Target, an HMA domain-containing protein: MYEFNIQNMTCGHCKGTVEKAIKAADPAAVATVDLASKSATVETTLDPAIIGKAIQDAGYPVSYTTR

Starting antibody Fv: VH: QVQLPESGPRLVKPSETLSLTCSVSGESISSSPAFWTWIRQHPGKGLEWIGNILSRGYTFYSPSLKTRLTISIDTSKNQFYLRLNSATAADTAVYYCAREGRVKIGEDSYAYLMDVWGQGTTVTVSS VL: DIVMTQSPLSLPVTPGEPASISCRSSQSFLYSDGNNDLDWYLQKPGQSPQLLIYLVSNRFSGVPDRFSGSGSGTYFTLKISRVEAEDVGVYYCMQSSVDYDTFGQGTKVEIK

A model of the two together, with the target as the first chain:
Amino acid sequence: MYEFNIQNMTCGHCKGTVEKAIKAADPAAVATVDLASKSATVETTLDPAIIGKAIQDAGYPVSYTTR
Amino acid sequence: QVQLPESGPRLVKPSETLSLTCSVSGESISSSPAFWTWIRQHPGKGLEWIGNILSRGYTFYSPSLKTRLTISIDTSKNQFYLRLNSATAADTAVYYCAREGRVKIGEDSYAYLMDVWGQGTTVTVSS
Amino acid sequence: DIVMTQSPLSLPVTPGEPASISCRSSQSFLYSDGNNDLDWYLQKPGQSPQLLIYLVSNRFSGVPDRFSGSGSGTYFTLKISRVEAEDVGVYYCMQSSVDYDTFGQGTKVEIK
Repeated sequence: MYEFNIQNMTCGHCKGTVEKAIKAADPAAVATVDLASKSATVETTLDPAIIGKAIQDAGYPVSYTTR
Repeated sequence: QVQLPESGPRLVKPSETLSLTCSVSGESISSSPAFWTWIRQHPGKGLEWIGNILSRGYTFYSPSLKTRLTISIDTSKNQFYLRLNSATAADTAVYYCAREGRVKIGEDSYAYLMDVWGQGTTVTVSS
Repeated sequence: DIVMTQSPLSLPVTPGEPASISCRSSQSFLYSDGNNDLDWYLQKPGQSPQLLIYLVSNRFSGVPDRFSGSGSGTYFTLKISRVEAEDVGVYYCMQSSVDYDTFGQGTKVEIK
């Protein structure tokens, strides 16, 4: 499980975009995206860098740590 | 200086598809972080949000219209589109396009705001 | 689905007097993240809507300081300290905290 810290995610459509980007990168991922903390918790079997790139490519600067 | 003129047929027959175009000038859709938005207003009524699209093709739709609704984008023409299938008289309205733009509101802080609106176009759904 | 309810729906005013419009959301968790994505719009007669207030209380560029917004949770207020003739029109609140936006039904402000 990885925690992603996501900049500029300040609206409901912003959260929805991040959710769609994660799902597109890994359809099997389980993600919880939280506007208050500007973060996502993602369970994935992929390299977390793939998830991070998908979020970045959607327009949201991002970093991650292992939980 | 950003402008969003709406265009398309003013009269649509019931059961046909309502189709509108928003032509964006003064900003490139392909490089914009904005949500490109459709809103309508029925005669004598308030505003109703329809949906929006990002330049990369992500869409968000009103729950009440979702099953009939398609919003699409053509970045080479700097346009985005509304299609509403199976039109009825209840779809008669003024249709607006708007930009939900990313606006700096402080040091390293941004908000998304509908800061630019088109002039609106009236569409009548009638036999 | 989130419902935004405005009160009153019609507000006749005398120029120079204050006015107050309320907006209530059907769901409080909409704002539990500390982010109150509640905006106010004005549609003047014959015009497209224009943004007045964003994030509850921030005036958009060019909006006079007689306009102010406040509130939190499920209840929000727009106030005009001294109404001017140019302030007539329909005022809408709007939420954008979920992946669809919702307008209130509007409050028509007119000179009596």

The site comprised the target loop bearing N8, T10 and C11, the helix running from G12 through H13 to A21, and a neighbouring patch from D57 to Y60. At the start, target H13 lay against VH F35, W49 and F60 and hydrogen-bonded to VH N52, VH E100 and VL D101. Numbering is sequential along each chain, and antibody residues are marked VH or VL. All structures and binding changes were computed, and none was checked by measurement.

The first step, VH F35->T + VH F60->L, replaced rings that covered target C11, H13 and C14, and H13, G16, T17 and K20, respectively. Predicted binding was far weaker than the starting design's. No reliable pose emerged, perhaps because too much cover around H13 was removed at once.

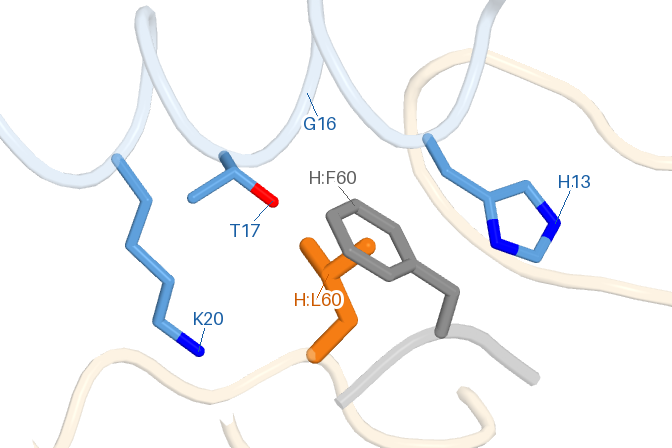
VH F60->L beside target H13, G16, T17 and K20, with the old side chain gray, the new one orange and target residues blue. Dashes in these pictures mark polar contacts in a single prediction; the text counts only contacts that most of the models share.

Next came VH Y110->L + VH Y112->N + VL V98->Y. VH Y112 had rested on target C11 and C14, while VH Y110 grazed N8 and T10, and VL V98 grazed G12 and H13. Computed affinity roughly equalled that of the start. VH L110 met N8 and made a backbone hydrogen bond to T10, while VH N112 kept only C11, so gains may have offset losses.

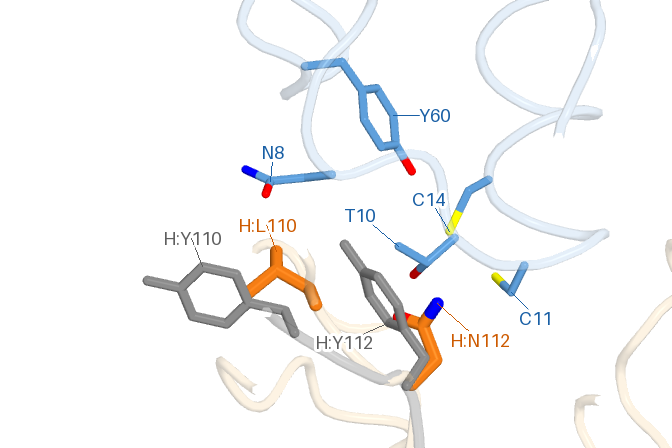
VH Y112->N and VH Y110->L with target N8, T10, C11, C14 and Y60.

VH Y58->K + VH Y110->A altered a ring lying on target T17 and K20 and the light contact with N8 and T10. This form performed far worse than the start in the prediction. Its pose was uncertain; a lysine facing target K20 plausibly traded packing for repulsion.

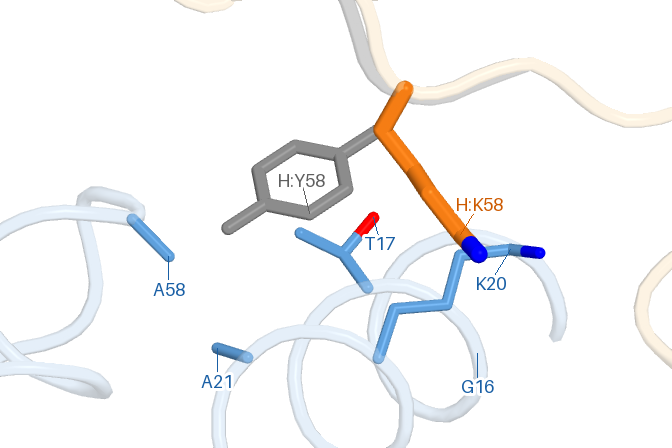
VH Y58->K, laid onto the earlier pose, near target T17, K20 and A21.

VH F35->V + VH Y58->K + VH Y112->D changed the aromatics over target C11, H13, C14, T17 and K20. If tested, it would be expected to fall far behind the start. It found no dependable pose, probably having shed too much packing surface.

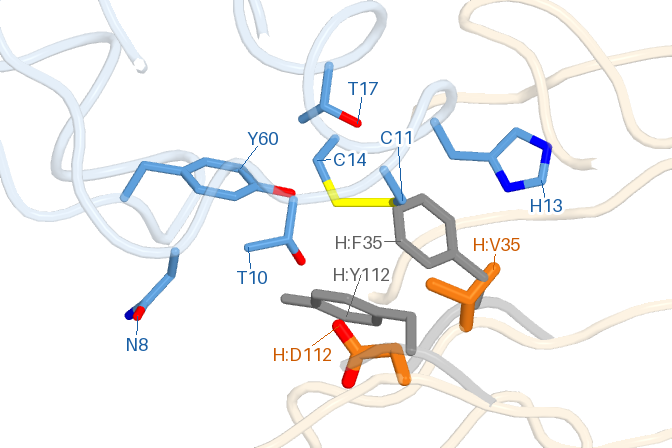
VH Y112->D and VH F35->V, laid onto the earlier pose, near target C11, H13 and C14.

In VH L54->N + VH E100->T, the leucine had leaned on target T17 and the glutamate had hydrogen-bonded to H13. The swap left a stronger predicted binder, which became the best design so far. VH N54 only brushed T17 and VH T100 made no lasting contact, while the VL D99 backbone gained a hydrogen bond to H13 and VH F35 lost C14. These contacts do not readily explain the gain.

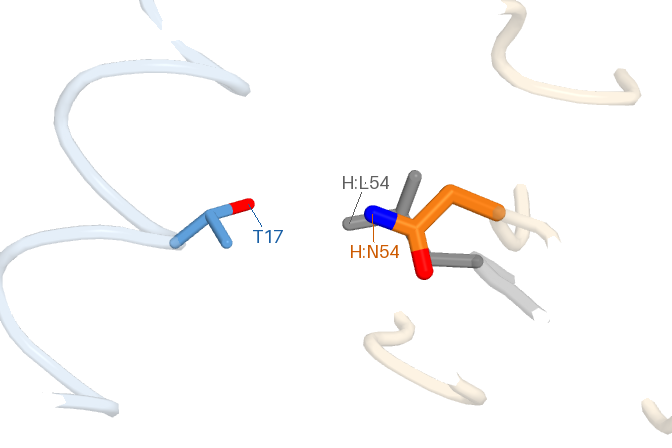
VH L54->N beside target T17.

On that background, VH F35->Q + VL D99->N changed a ring against target H13 and the residue whose backbone bonded to it. The computed outcome was strongly negative for binding. No pose could be trusted; flexible glutamine may have supported H13 less well than a ring.

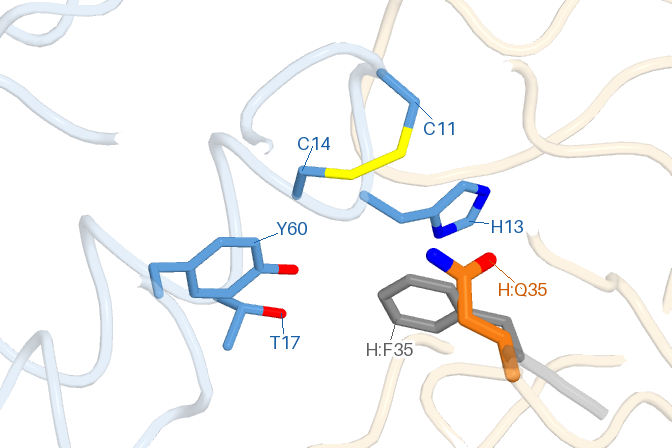
VH F35->Q with target C11, H13, C14, T17 and Y60.

VH Y110->M + VL S96->A involved backbone hydrogen bonds to target T10 and G12, respectively, with the tyrosine now also packed against N8. Expected binding was on par with the best design so far, and the mutations were dropped. VH M110 preserved both contacts, but VL A96 merely skimmed G12. New contacts from VH D108 to target Q7, N8 and K38 may have balanced this and losses at T17 and A58.

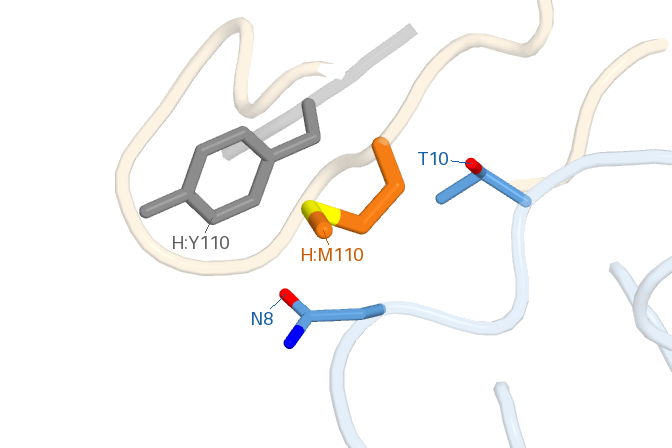
VH Y110->M with target N8 and T10.

VH F35->H + VH Y110->T revisited the rings on target H13 and N8. Modelled affinity exceeded that of the best design so far, and both mutations were kept. VH H35 lightly touched target C11, H13, C14 and Y60. VH T110 added a side-chain hydrogen bond to T10, while VH R102 settled against N8 and VH Y112 bonded to its backbone. A small hydroxyl side chain probably suited this polar loop, although neither mutation was tried alone.

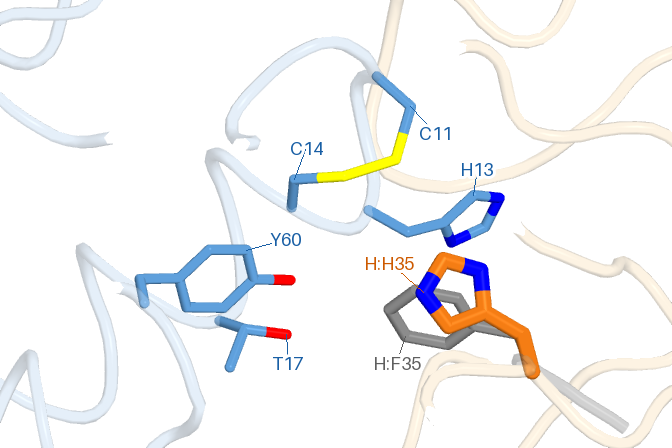
VH F35->H with target C11, H13, C14, T17 and Y60.

The next step was VH Y112->W + VL Y31->A + VL D99->Y. VH Y112 had bonded to target N8 and covered C11 and C14, VL Y31 had skirted L35 and A36, and the VL D99 backbone had bonded to H13. This form was predicted to perform far worse than the best design so far. VH W112 still covered the cysteines but bonded to T10, VL Y99 bonded to E19, and VL A31 just reached L35. The new bonds apparently could not replace those to N8 and H13.

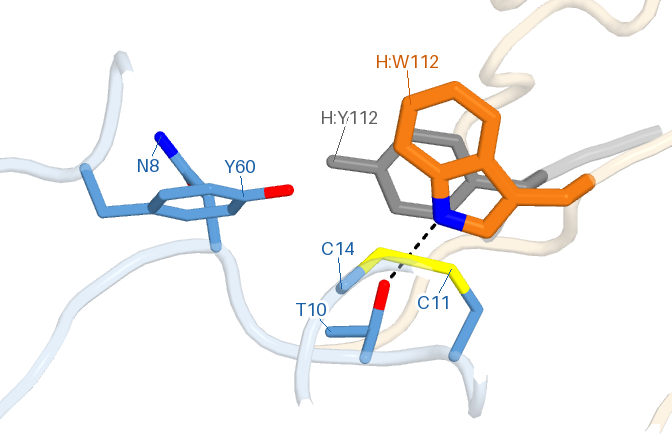
VH Y112->W with target N8, T10, C11, C14 and Y60.

VH T110->E + VL V98->T replaced the threonine bonded to target T10 and a valine at the fringe of G12 and H13. In a test, it would be expected to finish far behind the best design so far. VL T98 stayed marginal. VH E110 lay against N8 and kept only the backbone bond to T10, while VH R102 and VH Y112 lost N8, suggesting that glutamate disturbed the polar network.

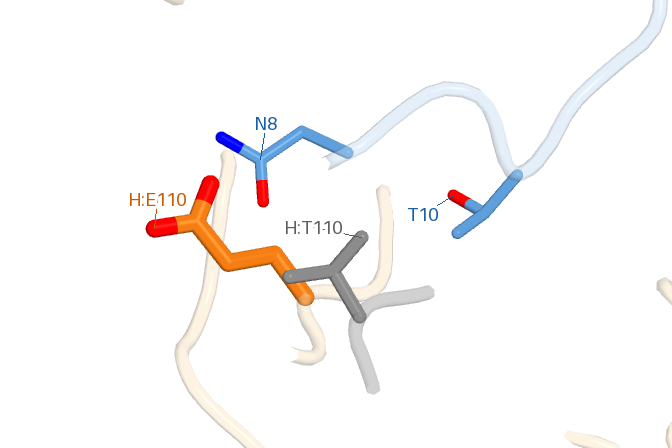
VH T110->E with target N8 and T10.

VH R56->A + VH F60->D + VL D99->E followed. The arginine had bonded to the target D57 backbone and touched A58, the phenylalanine had spanned H13 to K20, and the aspartate's backbone had bonded to H13. The result was a stronger modelled binder, carried forward as the best design so far. VH D60 hydrogen-bonded to H13 and formed a salt bridge with K20, a likely but unisolated source of the gain. VH A56 retained A58, whose backbone now bonded to VH N54, while VL E99 only grazed G12 and H13.

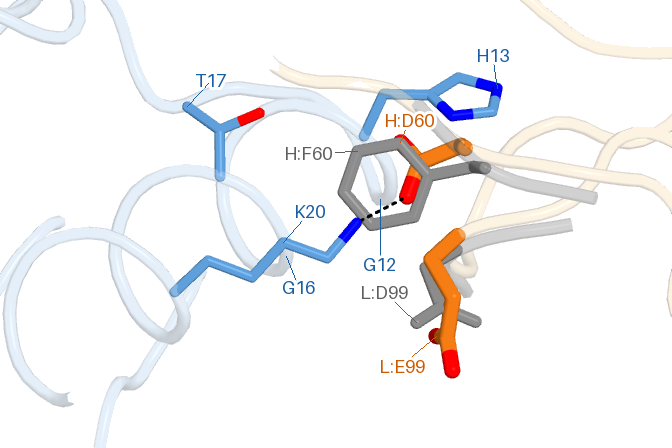
VH F60->D and VL D99->E with target G12, H13, G16, T17 and K20.

VH Y112->I + VL Y31->L exchanged the tyrosine on target N8, C11 and C14 and another that now rested on T10. Against the best design so far, the calculation was sharply unfavorable for binding. The pose was unresolved; aliphatic replacements could offer this loop neither a flat face nor a hydroxyl.

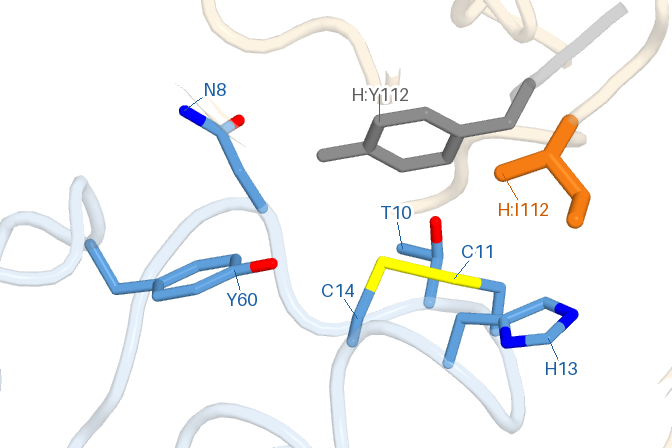
VH Y112->I near target N8, T10, C11 and C14.

VH A56->G + VH Y58->S shortened a residue touching target A58 and a ring extending over T17, K20, A21 and A58. Expected binding was much weaker than that of the best design so far. No convincing pose remained, consistent with lost packing across both patches.

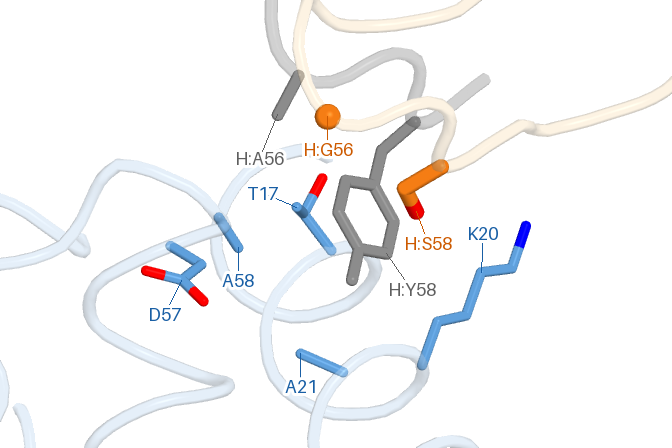
VH Y58->S and VH A56->G with target T17, K20, A21, D57 and A58.

VH Y112->F + VL Y31->N + VL S97->E changed both tyrosines on the target N8 to C14 stretch and a serine at the edge of G12 and L35. Predicted affinity trailed the best design so far by a wide margin. The pose was again doubtful. Phenylalanine lacks the hydroxyl that presumably bonded to N8, but the other mutations may have mattered as much.

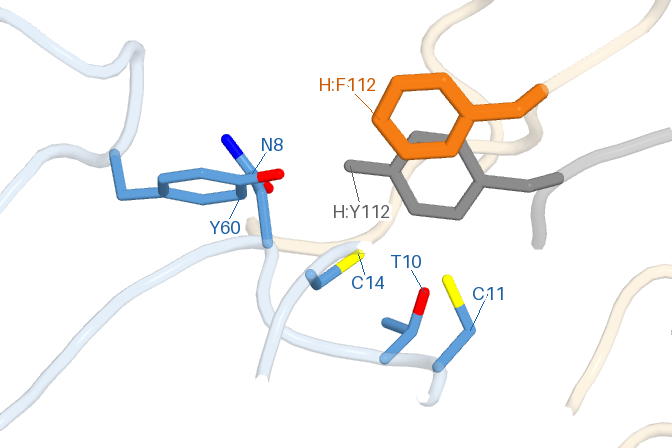
VH Y112->F with target N8, T10, C11, C14 and Y60.

VH R102->L + VH Y112->I replaced an arginine against target N8 and the tyrosine bonded to its backbone. This form fared far worse in the model than the best design so far. It had no secure pose, possibly because N8 lost polar partners.

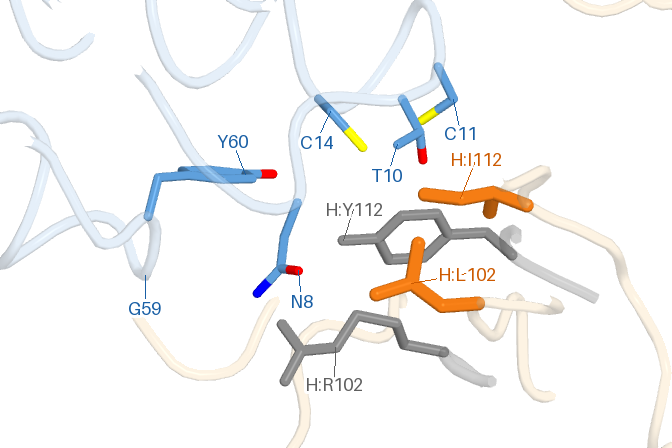
VH Y112->I and VH R102->L near target N8, T10, C11 and C14.

The best design overall carried VH F35->H + VH L54->N + VH R56->A + VH F60->D + VH E100->T + VH Y110->T + VL D99->E. It was predicted to bind far better than the start, with a confidently modelled interface.

Final sequence: VH: QVQLPESGPRLVKPSETLSLTCSVSGESISSSPAHWTWIRQHPGKGLEWIGNINSAGYTDYSPSLKTRLTISIDTSKNQFYLRLNSATAADTAVYYCARTGRVKIGEDSTAYLMDVWGQGTTVTVSS VL: DIVMTQSPLSLPVTPGEPASISCRSSQSFLYSDGNNDLDWYLQKPGQSPQLLIYLVSNRFSGVPDRFSGSGSGTYFTLKISRVEAEDVGVYYCMQSSVEYDTFGQGTKVEIK

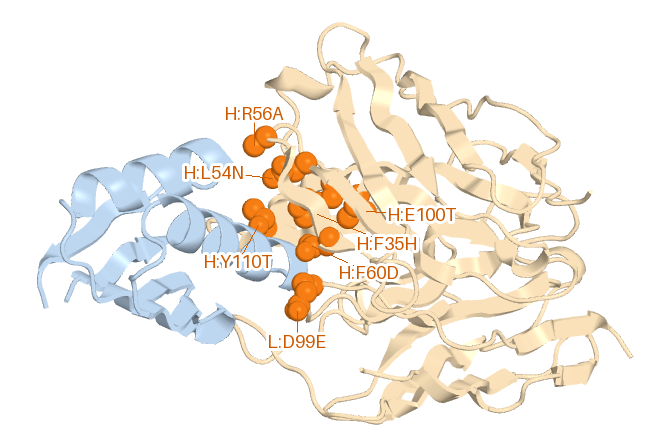
The final complex, with the target pale blue, the antibody pale orange and side chains that differ from the start as orange spheres.

The predictions favored surrounding target H13 with VH W49 for packing and VH N52, VH D60 and VL D101 for hydrogen bonds, with VH D60 also pairing with K20. They favored a broad ring at VH 58 across T17, K20, A21 and A58, beside a small VH A56 and a polar VH N54. Target N8 to C14 was best served by VH T110, VH R102, VH Y112 and VL Y31, with a backbone bond from VL S96 to G12 and histidine at VH 35.

They disfavored lysine or serine at VH 58, glutamate at VH 110, and the non-ring residues tried at VH 35. Replacing VH Y112 was tolerated only as asparagine, before its bond to N8 appeared. Because every step combined mutations, these preferences remained inferences about individual positions.